# Mutating an antibody Fv against a clostridial RidA family protein

The target is a RidA family protein from Clostridia.

Target sequence (residues cited without a prefix): MDMINRYECNGLYARVVEHNGILYFAGRTCGDYEKIEDQTRGILKIIEDTLEAHNSDKRHILRAQIFLKDIARDYQPMNEVWKSWIEPGYEPARVTVQASLAREHSLIEIVVTAVTKEANEE

Starting Fv (H: heavy, L: light, each numbered sequentially): VH: QVQLQESGPGLVKPSETLSLTCTVSGFPVNQYVLHWVRQAPGKGLEWLGVIYVKGKTTYNTPFTSRLTISVDTSKNQFSLKLSSVTAADTAVYYCARKDATLLMHWGQGTLVTVSS VL: EIVLTQSPDFQSVTPKEKVTITCRASQSVEFFLHWYQQKPDQSPKLLIKHASALQSGIPSRFSGSGSGTDFTLTINSLEAEDAATYYCQQDHKKLLTFGQGTKLEIK

Predicted structure:
């Protein structure tokens, strides 16, 4: 039985939980920007840096869940940013839905599940 | 609450190894990405390297053969060793914690002078 | 390596003036460029993140703009406490780099 490892705990949640080589990320927002494209780019940078810190990368993302405050307005411009970031052939299983987000200025929240490179080599 | 504090000898002789420790409080050292940055007197900031949560390191290109960054979880510290120092390594050395993509928390810095 | 070149290196300024500092990257960093302020004998302080987003607690007289390779930090009405050295920094790739710095002094 493998240990559960928790990183960046703040009393409410861990930003990353690892078990059996699987990385479960907390949801990420980047609401400092007005435009959906900039919020999306900021979130994807945070995700990519977090993957690297945990010996992973965007090719090892299994699942992505995307929550949009206004899906009718923002789906297409979000997808343009996503497509430019994702590597063809390594797309994660993805869902995109509309939701009320916890922070007033957030237009988008993304949560991913990934595997470490160690687990993938087995 | 979040604090970082550099410590070590203020004087190091040429050709020896510079050793510094960053003591952190308010967070576990092994849960965050940690950086070293230096600044020669009157000069700009120079990034030295990073250590990730599982101990992987990345060093700035000029330092790859001389720099070691490591973590001591039991003491809640991380450290820098720079071998074969010269006068060009005289600088204020900062430790910093990365929040998301940003260097948000910095130590006060400690001056290390390389001199005979 | 991504080289960041700031201009000017030094500027002597009068309170209430508008001050503009530029940062040019040797290759695109998209908007992953940040600005730091460093006062004498202090550690750097994050001022602007992702080219244009003001860090919490930073006065609104500070603003940033740009993307790709050309970035600008603007102080719209300089105050005496803004005398400091300003650095741009990128983290678009693994290897972080800083600009050489721009020192502002009050006349």
């Amino acid at each position: 039985m493998d240990m559960i490892n928790r990183y960046e705990c703040n009393g409410l949640y861990a930003r990353v939980v690892e078990h059996n080589g699987i990385l479960y990320f907390a949801g990420r927002t980047c609401g400092d920007y007005e435009k959906i494209e900039d919020q999306t780019r900021g979130i994807l940078k945070i995700i990519e840096d977090t993957l690297e810190a945990h010996n992973s990368d965007k090719r090892h993302i299994l699942r992505a869940q995307i929550f949009l405050k206004d899906i009718a307005r923002d789906y297409q411009p979000m997808n343009e940013v996503w497509k430019s970031w994702i590597e063809p052939g390594y797309e994660p299983a993805r869902v995109t839905v509309q939701a009320s987000l916890a922070r007033e200025h957030s237009l988008i929240e993304i949560v991913v599940t990934a595997v470490t490179k160690e687990a993938n080599e087995e | 609450q979040v604090q970082l504090q550099e410590s070590g000898p203020g004087l190091v002789k040429p050709s020896e190894t510079l050793s510094l420790t960053c003591t952190v409080s308010g967070f576990p050292v092994n849960q965050y990405v940690l950086h070293w940055v230096r600044q020669a007197p009157g000069k700009g900031l120079e990034w030295l390297g990073v250590i990730y949560v599982k101990g992987k390191t990345t060093y700035n290109t000029p330092f790859t053969s001389r720099l070691t960054i490591s973590v001591d979880t039991s003491k809640n510290q991380f450290s820098l060793k720079l071998s074969s120092v010269t006068a060009a390594d005289t600088a204020v050395y900062y430790c910093a914690r990365k929040d998301a993509t940003l260097l948000m928390h910095w130590g006060q810095g400690t001056l290390v002078t390389v001199s005979s | 390596e991504i080289v960041l070149t700031q201009s000017p290196d030094f500027q002597s300024v009068t309170p209430k003036e508008k001050v503009t500092i530029t940062c040019r990257a040797s290759q695109s960093v998209e908007f992953f460029l940040h600005w730091y302020q460093q006062k004498p004998d202090q550690s750097p302080k994050l001022l602007i993140k992702h080219a244009s987003a003001l860090q919490s607690g930073i006065p609104s007289r500070f603003s940033g703009s740009g993307s790709g390779t050309d970035f600008t930090l603007t102080i719209n009405s300089l105050e005496a406490e803004d005398a400091a050295t300003y650095y741009c920094q990128q983290d678009h790739k693994k290897l972080l780099t800083f600009g050489q710095g721009t020192k502002l002094e009050i006349k």

All structures and binding changes here are computed predictions, not measurements.

## H:Y52Q

H:Y52Q is evaluated for its effect on binding, and the prediction is neutral. In CDR-H2, H:Y52 hydrogen-bonds to E52 and rests against both E52 and A53 on a target helix. Glutamine keeps only the A53 contact, while H:K54 gains one with H54. The tyrosine's hydrogen bond appears dispensable. The starting design remains the reference, the best design so far.

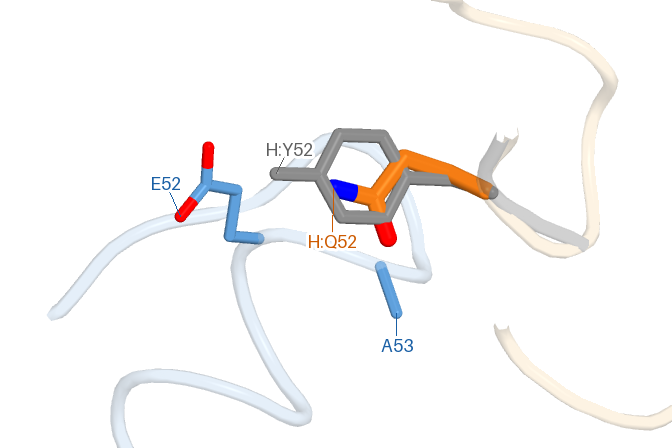
H:Y52Q beside E52 and A53, with the old side chain gray, the new one orange and target residues blue. Here and below, any dashes link polar atoms that lie close in one sampled model; a bond that most other predictions lack is treated as absent in the text.

## H:Y52L

Relative to the reference, H:Y52L is predicted to leave complex formation about unchanged. Leucine also touches A53 and gives up E52. Elsewhere, the H:K98 salt bridge to D49 and the H:K49 packing against D32 disappear, while H:Q31 reaches R6 and H:H50's light-chain namesake, L:H50, adds a backbone hydrogen bond to Y33. These shifts may offset one another. The mutation is not kept.

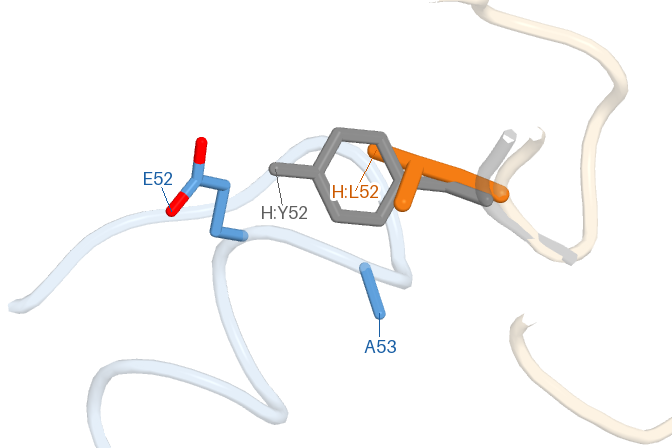
H:Y52L with target residues E52 and A53.

## H:Y52F + H:T101S

Variant H:Y52F + H:T101S, predicted outcome: likely tighter than the reference. Phenylalanine lacks the hydroxyl that bonds to E52, but its ring still covers E52 and A53. In CDR-H3, H:T101 lies against K45 and I46, whereas the smaller serine hydrogen-bonds to D49. Two salt bridges are lost, H:K98 to D49 and L:K94 to E52.

A hydroxyl suits the D49 carboxylate and may account for the gain, but neither mutation is tested alone. Both enter the new reference.

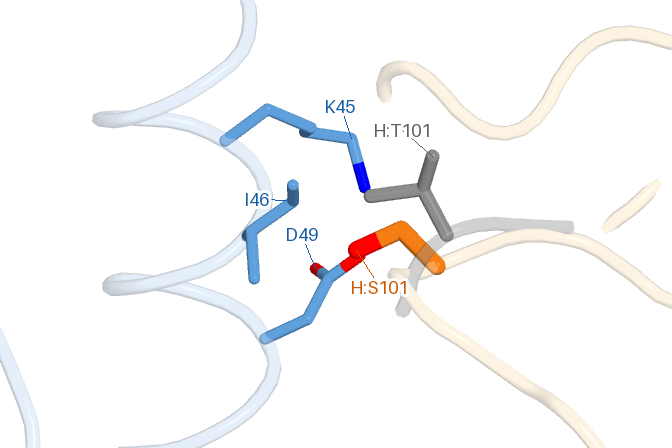
H:T101S with target residues K45, I46 and D49.

## H:V53S

Introducing H:V53S decreases predicted affinity. The CDR-H2 valine sits against two target rings, Y7 and H54. Serine retains only Y7, although H:K54 picks up H54. The loss of nonpolar surface against these rings is a plausible cause. The reference keeps valine.

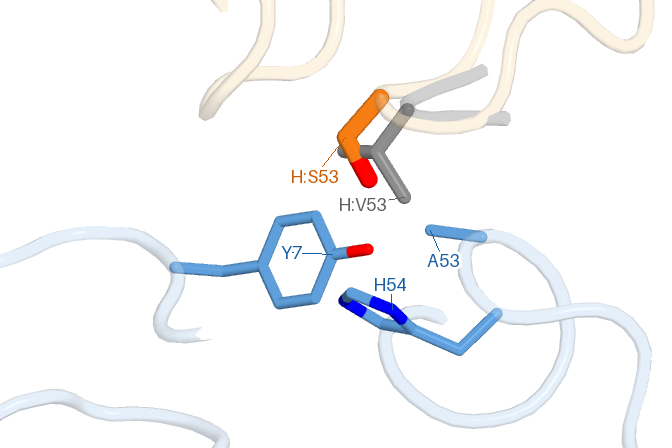
H:V53S with target residues Y7, A53 and H54.

## H:N30L + L:F32Y

For H:N30L + L:F32Y, predicted affinity falls sharply relative to the reference. H:N30, in CDR-H1, only grazes Y7, as does leucine. In CDR-L1, tyrosine preserves the L:F32 contact with K45 and adds a hydrogen bond to the R41 backbone. These contacts do not explain so large a loss. Both mutations are dropped.

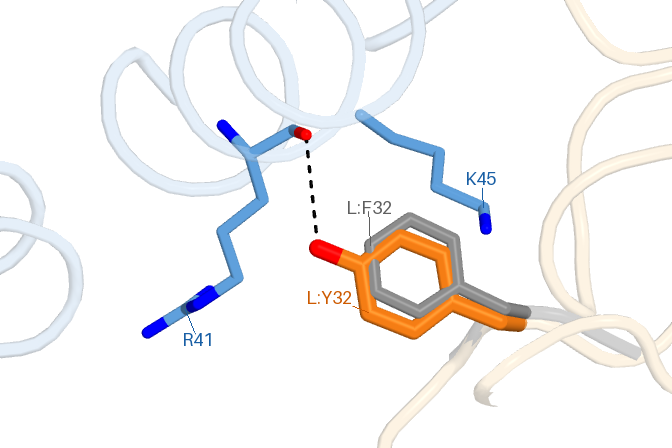
L:F32Y with target residues R41 and K45.

## H:V53N + L:F31R

Against the target, H:V53N + L:F31R is predicted to perform worse than the reference. Asparagine keeps valine's Y7 and H54 contacts, reaches A53 and hydrogen-bonds to H54. In CDR-L1, L:F31 lies across D38 and R41, while arginine forms a salt bridge with D38 and loses R41. H:D99 also gains a salt bridge to R15.

The new polar interactions may not repay the cost of stripping water from these groups, though the two mutations cannot be separated. The reference stands.

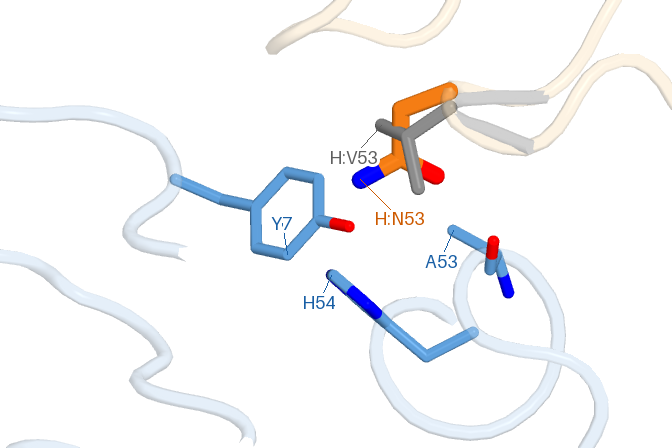
H:V53N with target residues Y7, A53 and H54.

## H:V53H

H:V53H is evaluated for binding, and the computed call is unfavorable. Like valine, histidine contacts Y7 and H54, and it adds hydrogen bonds to E8 and the A53 backbone. Since this mutation comes alone, it suggests that a compact nonpolar fit matters more here than extra hydrogen bonds. Valine stays.

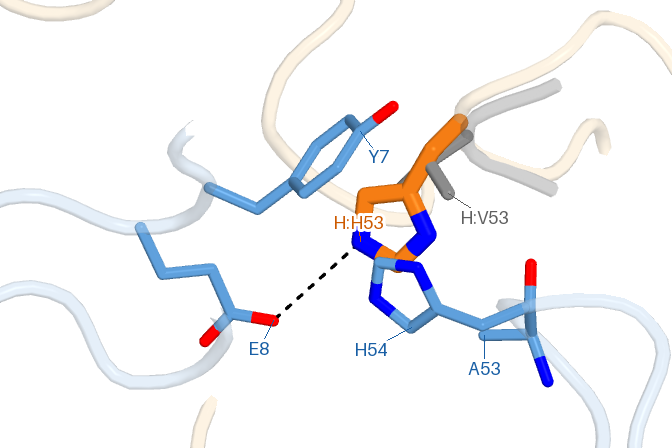
H:V53H with target residues Y7, E8, A53 and H54.

## H:F52I + L:F31P

Relative to the reference, H:F52I + L:F31P is predicted to disfavor complex formation. Isoleucine holds A53 but loses the ring's contact with E52, and H:V33 now also touches A53. Proline makes no stable target contact, giving up D38 and R41, and may constrain CDR-L1.

Losing E52 is tolerated in H:Y52Q and H:Y52L, which points tentatively to proline, although those variants have a different background. Neither mutation is kept.

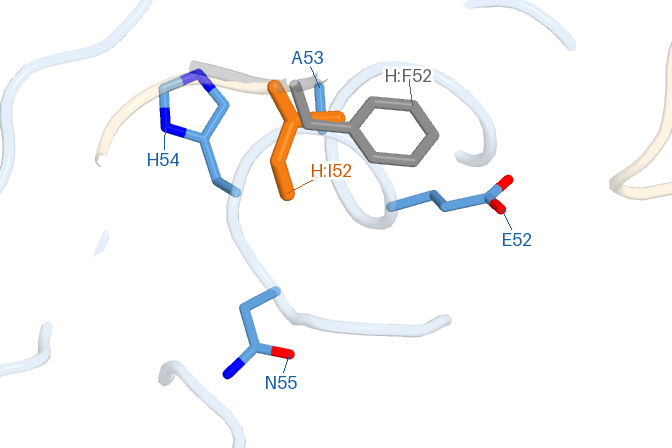
H:F52I with target residues E52, A53, H54 and N55.

## H:V53Y + H:K54L

Variant H:V53Y + H:K54L, predicted outcome: likely much looser than the reference. Tyrosine retains Y7 and H54, adds A53 and hydrogen-bonds to E8. Next to it, leucine trades the lysine's salt bridge with E18 for contact with H54. L:A53 also gains contact with D32. A bulky ring and a lost charge pair could both contribute. The reference is unchanged.

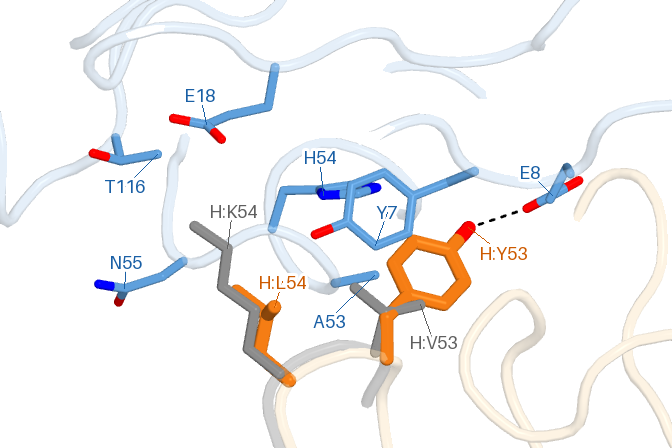
H:V53Y + H:K54L with target residues including Y7, E8, E18, A53 and H54.

## L:D91S

Introducing L:D91S leaves predicted affinity essentially unchanged. In CDR-L3, L:D91 makes a backbone hydrogen bond to K45 but places its negative charge near D49. Serine keeps the bond and removes the charge, and the H:K98 to D49 and L:K94 to E52 salt bridges return. The electrostatics look better, so the contacts do not explain the flat result. Serine is not carried forward.

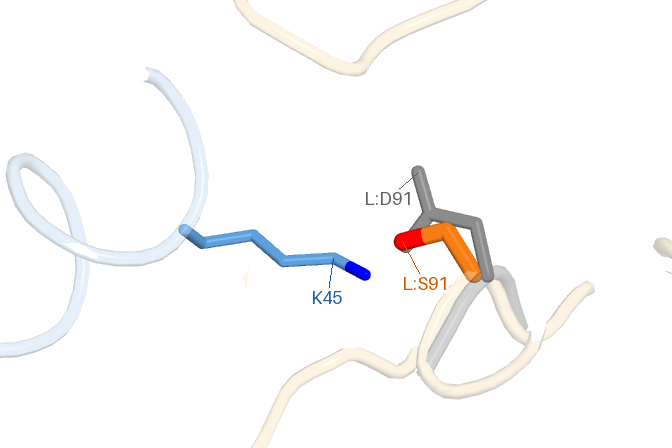
L:D91S with target residue K45.

## H:Y32R + L:D91W

For H:Y32R + L:D91W, expected affinity falls far below that of the reference. Beforehand, H:Y32 in CDR-H1 leans on E8 and L:D91 bonds to K45 through the backbone. Neither new residue can be placed reliably, so no contacts are available to explain the loss. Both mutations are discarded.

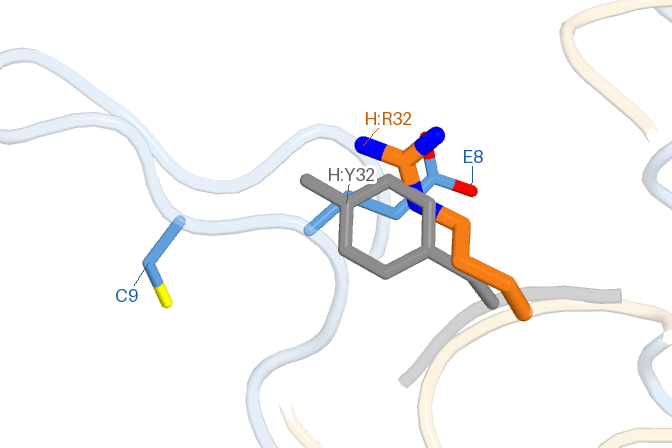
H:Y32R with target residues E8 and C9.

## H:K54S

Against the target, H:K54S is predicted to perform on par with the reference. The salt bridge to E18 gives way to a hydrogen bond between the backbones of the serine and A53. H:K56 also bonds to N55, and L:A53 touches D32. The E18 pairing thus seems replaceable, perhaps because other contacts compensate. The reference retains lysine.

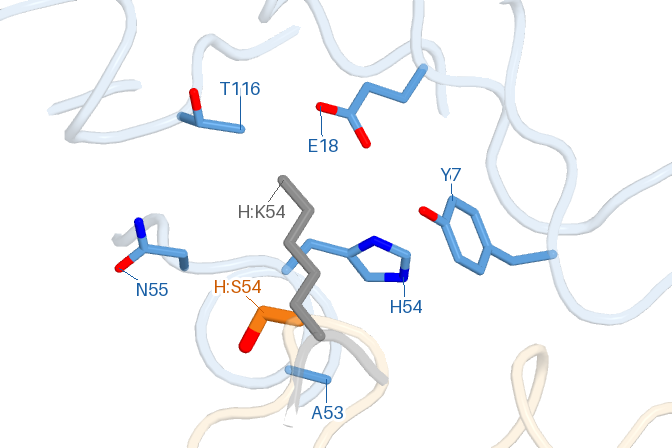
H:K54S with target residues including E18, A53, H54 and N55.

## L:D91N

L:D91N is evaluated for binding, and the prediction is favorable. Asparagine preserves the backbone hydrogen bond to K45 and removes the like charge near D49, while H:S101 now also packs against D49. Charge removal alone seems insufficient, because serine removes it too without a gain. An amide may suit the site by being neutral while keeping roughly the shape of aspartate. This variant becomes the reference.

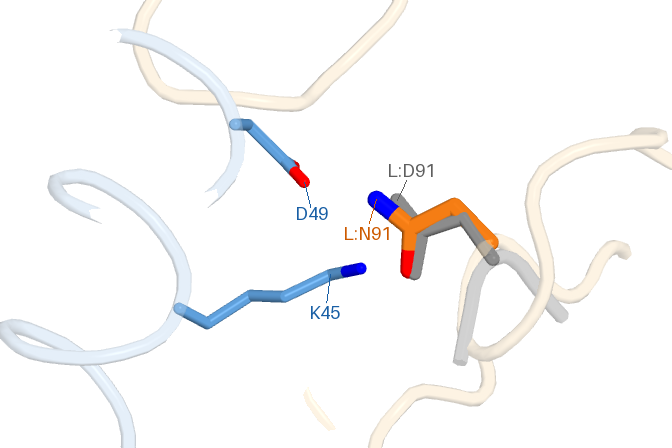
L:D91N with target residues K45 and D49.

## L:V29I + L:L95P

Relative to the reference, L:V29I + L:L95P is expected to have little effect on complex formation. Neither position, in CDR-L1 and CDR-L3 respectively, touches the target consistently before or after. H:S101 loses its packing against D49 at no evident cost, which argues against that contact as the main benefit of L:D91N. The pair is not kept.

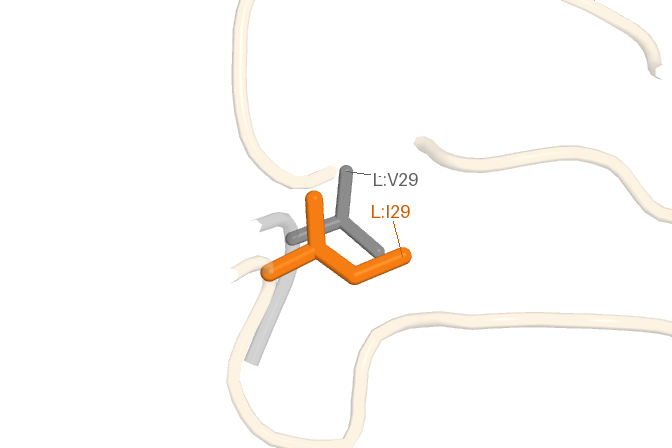
L:V29I, with no target residue near enough to be drawn.

## H:V53W + L:A53L

Variant H:V53W + L:A53L, predicted outcome: likely far looser than the reference. Tryptophan keeps valine's Y7 and H54 contacts, adds A53 and hydrogen-bonds to H54. In CDR-L2, L:A53 touches Y33 on a target loop, and leucine extends to D32 as well. Meanwhile, H:A100 in CDR-H3 loses I46. Added bulk at either site may shift how the Fv sits on the target. Both mutations are dropped.

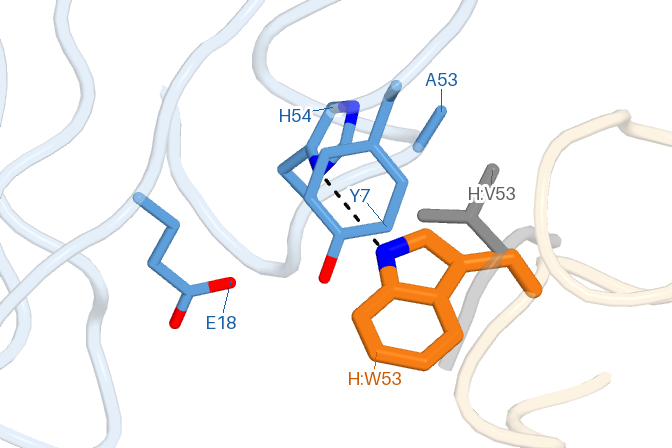
H:V53W with target residues Y7, E18, A53 and H54.

## H:F52R + L:A53H

Introducing H:F52R + L:A53H lowers predicted affinity. Arginine keeps the ring's contacts with E52 and A53 and adds a salt bridge to E52. Histidine retains alanine's Y33 contact, packs against D32 and hydrogen-bonds to that residue's side chain and backbone. Yet H:A100 again loses I46. Both variants that enlarge L:A53 share this loss, hinting at limited room there, though neither isolates the position. The reference holds.

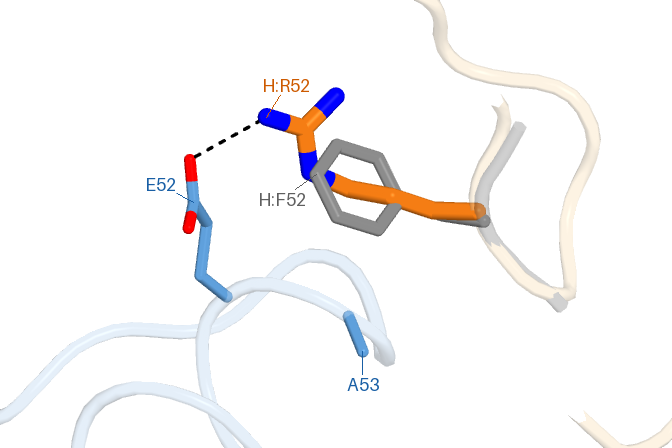
H:F52R with target residues E52 and A53.

## Final design: H:Y52F + H:T101S + L:D91N

The best design carries these three mutations. It is predicted to bind far better than the start, and its interface is modelled with confidence.

Final sequence: VH: QVQLQESGPGLVKPSETLSLTCTVSGFPVNQYVLHWVRQAPGKGLEWLGVIFVKGKTTYNTPFTSRLTISVDTSKNQFSLKLSSVTAADTAVYYCARKDASLLMHWGQGTLVTVSS VL: EIVLTQSPDFQSVTPKEKVTITCRASQSVEFFLHWYQQKPDQSPKLLIKHASALQSGIPSRFSGSGSGTDFTLTINSLEAEDAATYYCQQNHKKLLTFGQGTKLEIK

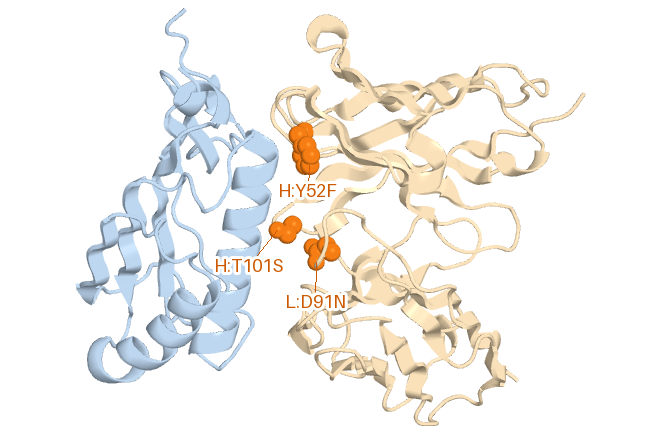
The whole final complex, with the target pale blue, the binder pale orange and side chains that differ from the start as orange spheres.

## What the predictions favor against this target

Around D49, the predictions favor uncharged polar side chains. Asparagine at L:91 is the only gain isolated by a single mutation. Serine at H:101 bonds to D49 and is favored together with phenylalanine at H:52, which covers E52 and A53.

Against Y7 and H54, compact nonpolar valine is preferred at H:53. Serine and histidine each fare worse alone, as do the pairs containing asparagine, tyrosine or tryptophan.

The modelled interface also rests on aromatic rings: L:F31 on D38 and R41, L:F32 on K45, and H:Y32 on E8. Small alanines at H:100 and L:53 meet I46 and Y33. Replacing those rings or enlarging L:A53 looks unfavorable, although the evidence comes only from paired mutations. H:Q31 bonds to the backbone of R6, E8 and C9, and L:K49 and L:H50 hold the loop at D32 and Y33, but none of these is varied. H:K54 pairs with E18 yet tolerates serine.

Overall, the predictions argue against an acid at L:91, against polar or bulky residues at H:53, and against trading an existing fit for extra hydrogen bonds or salt bridges.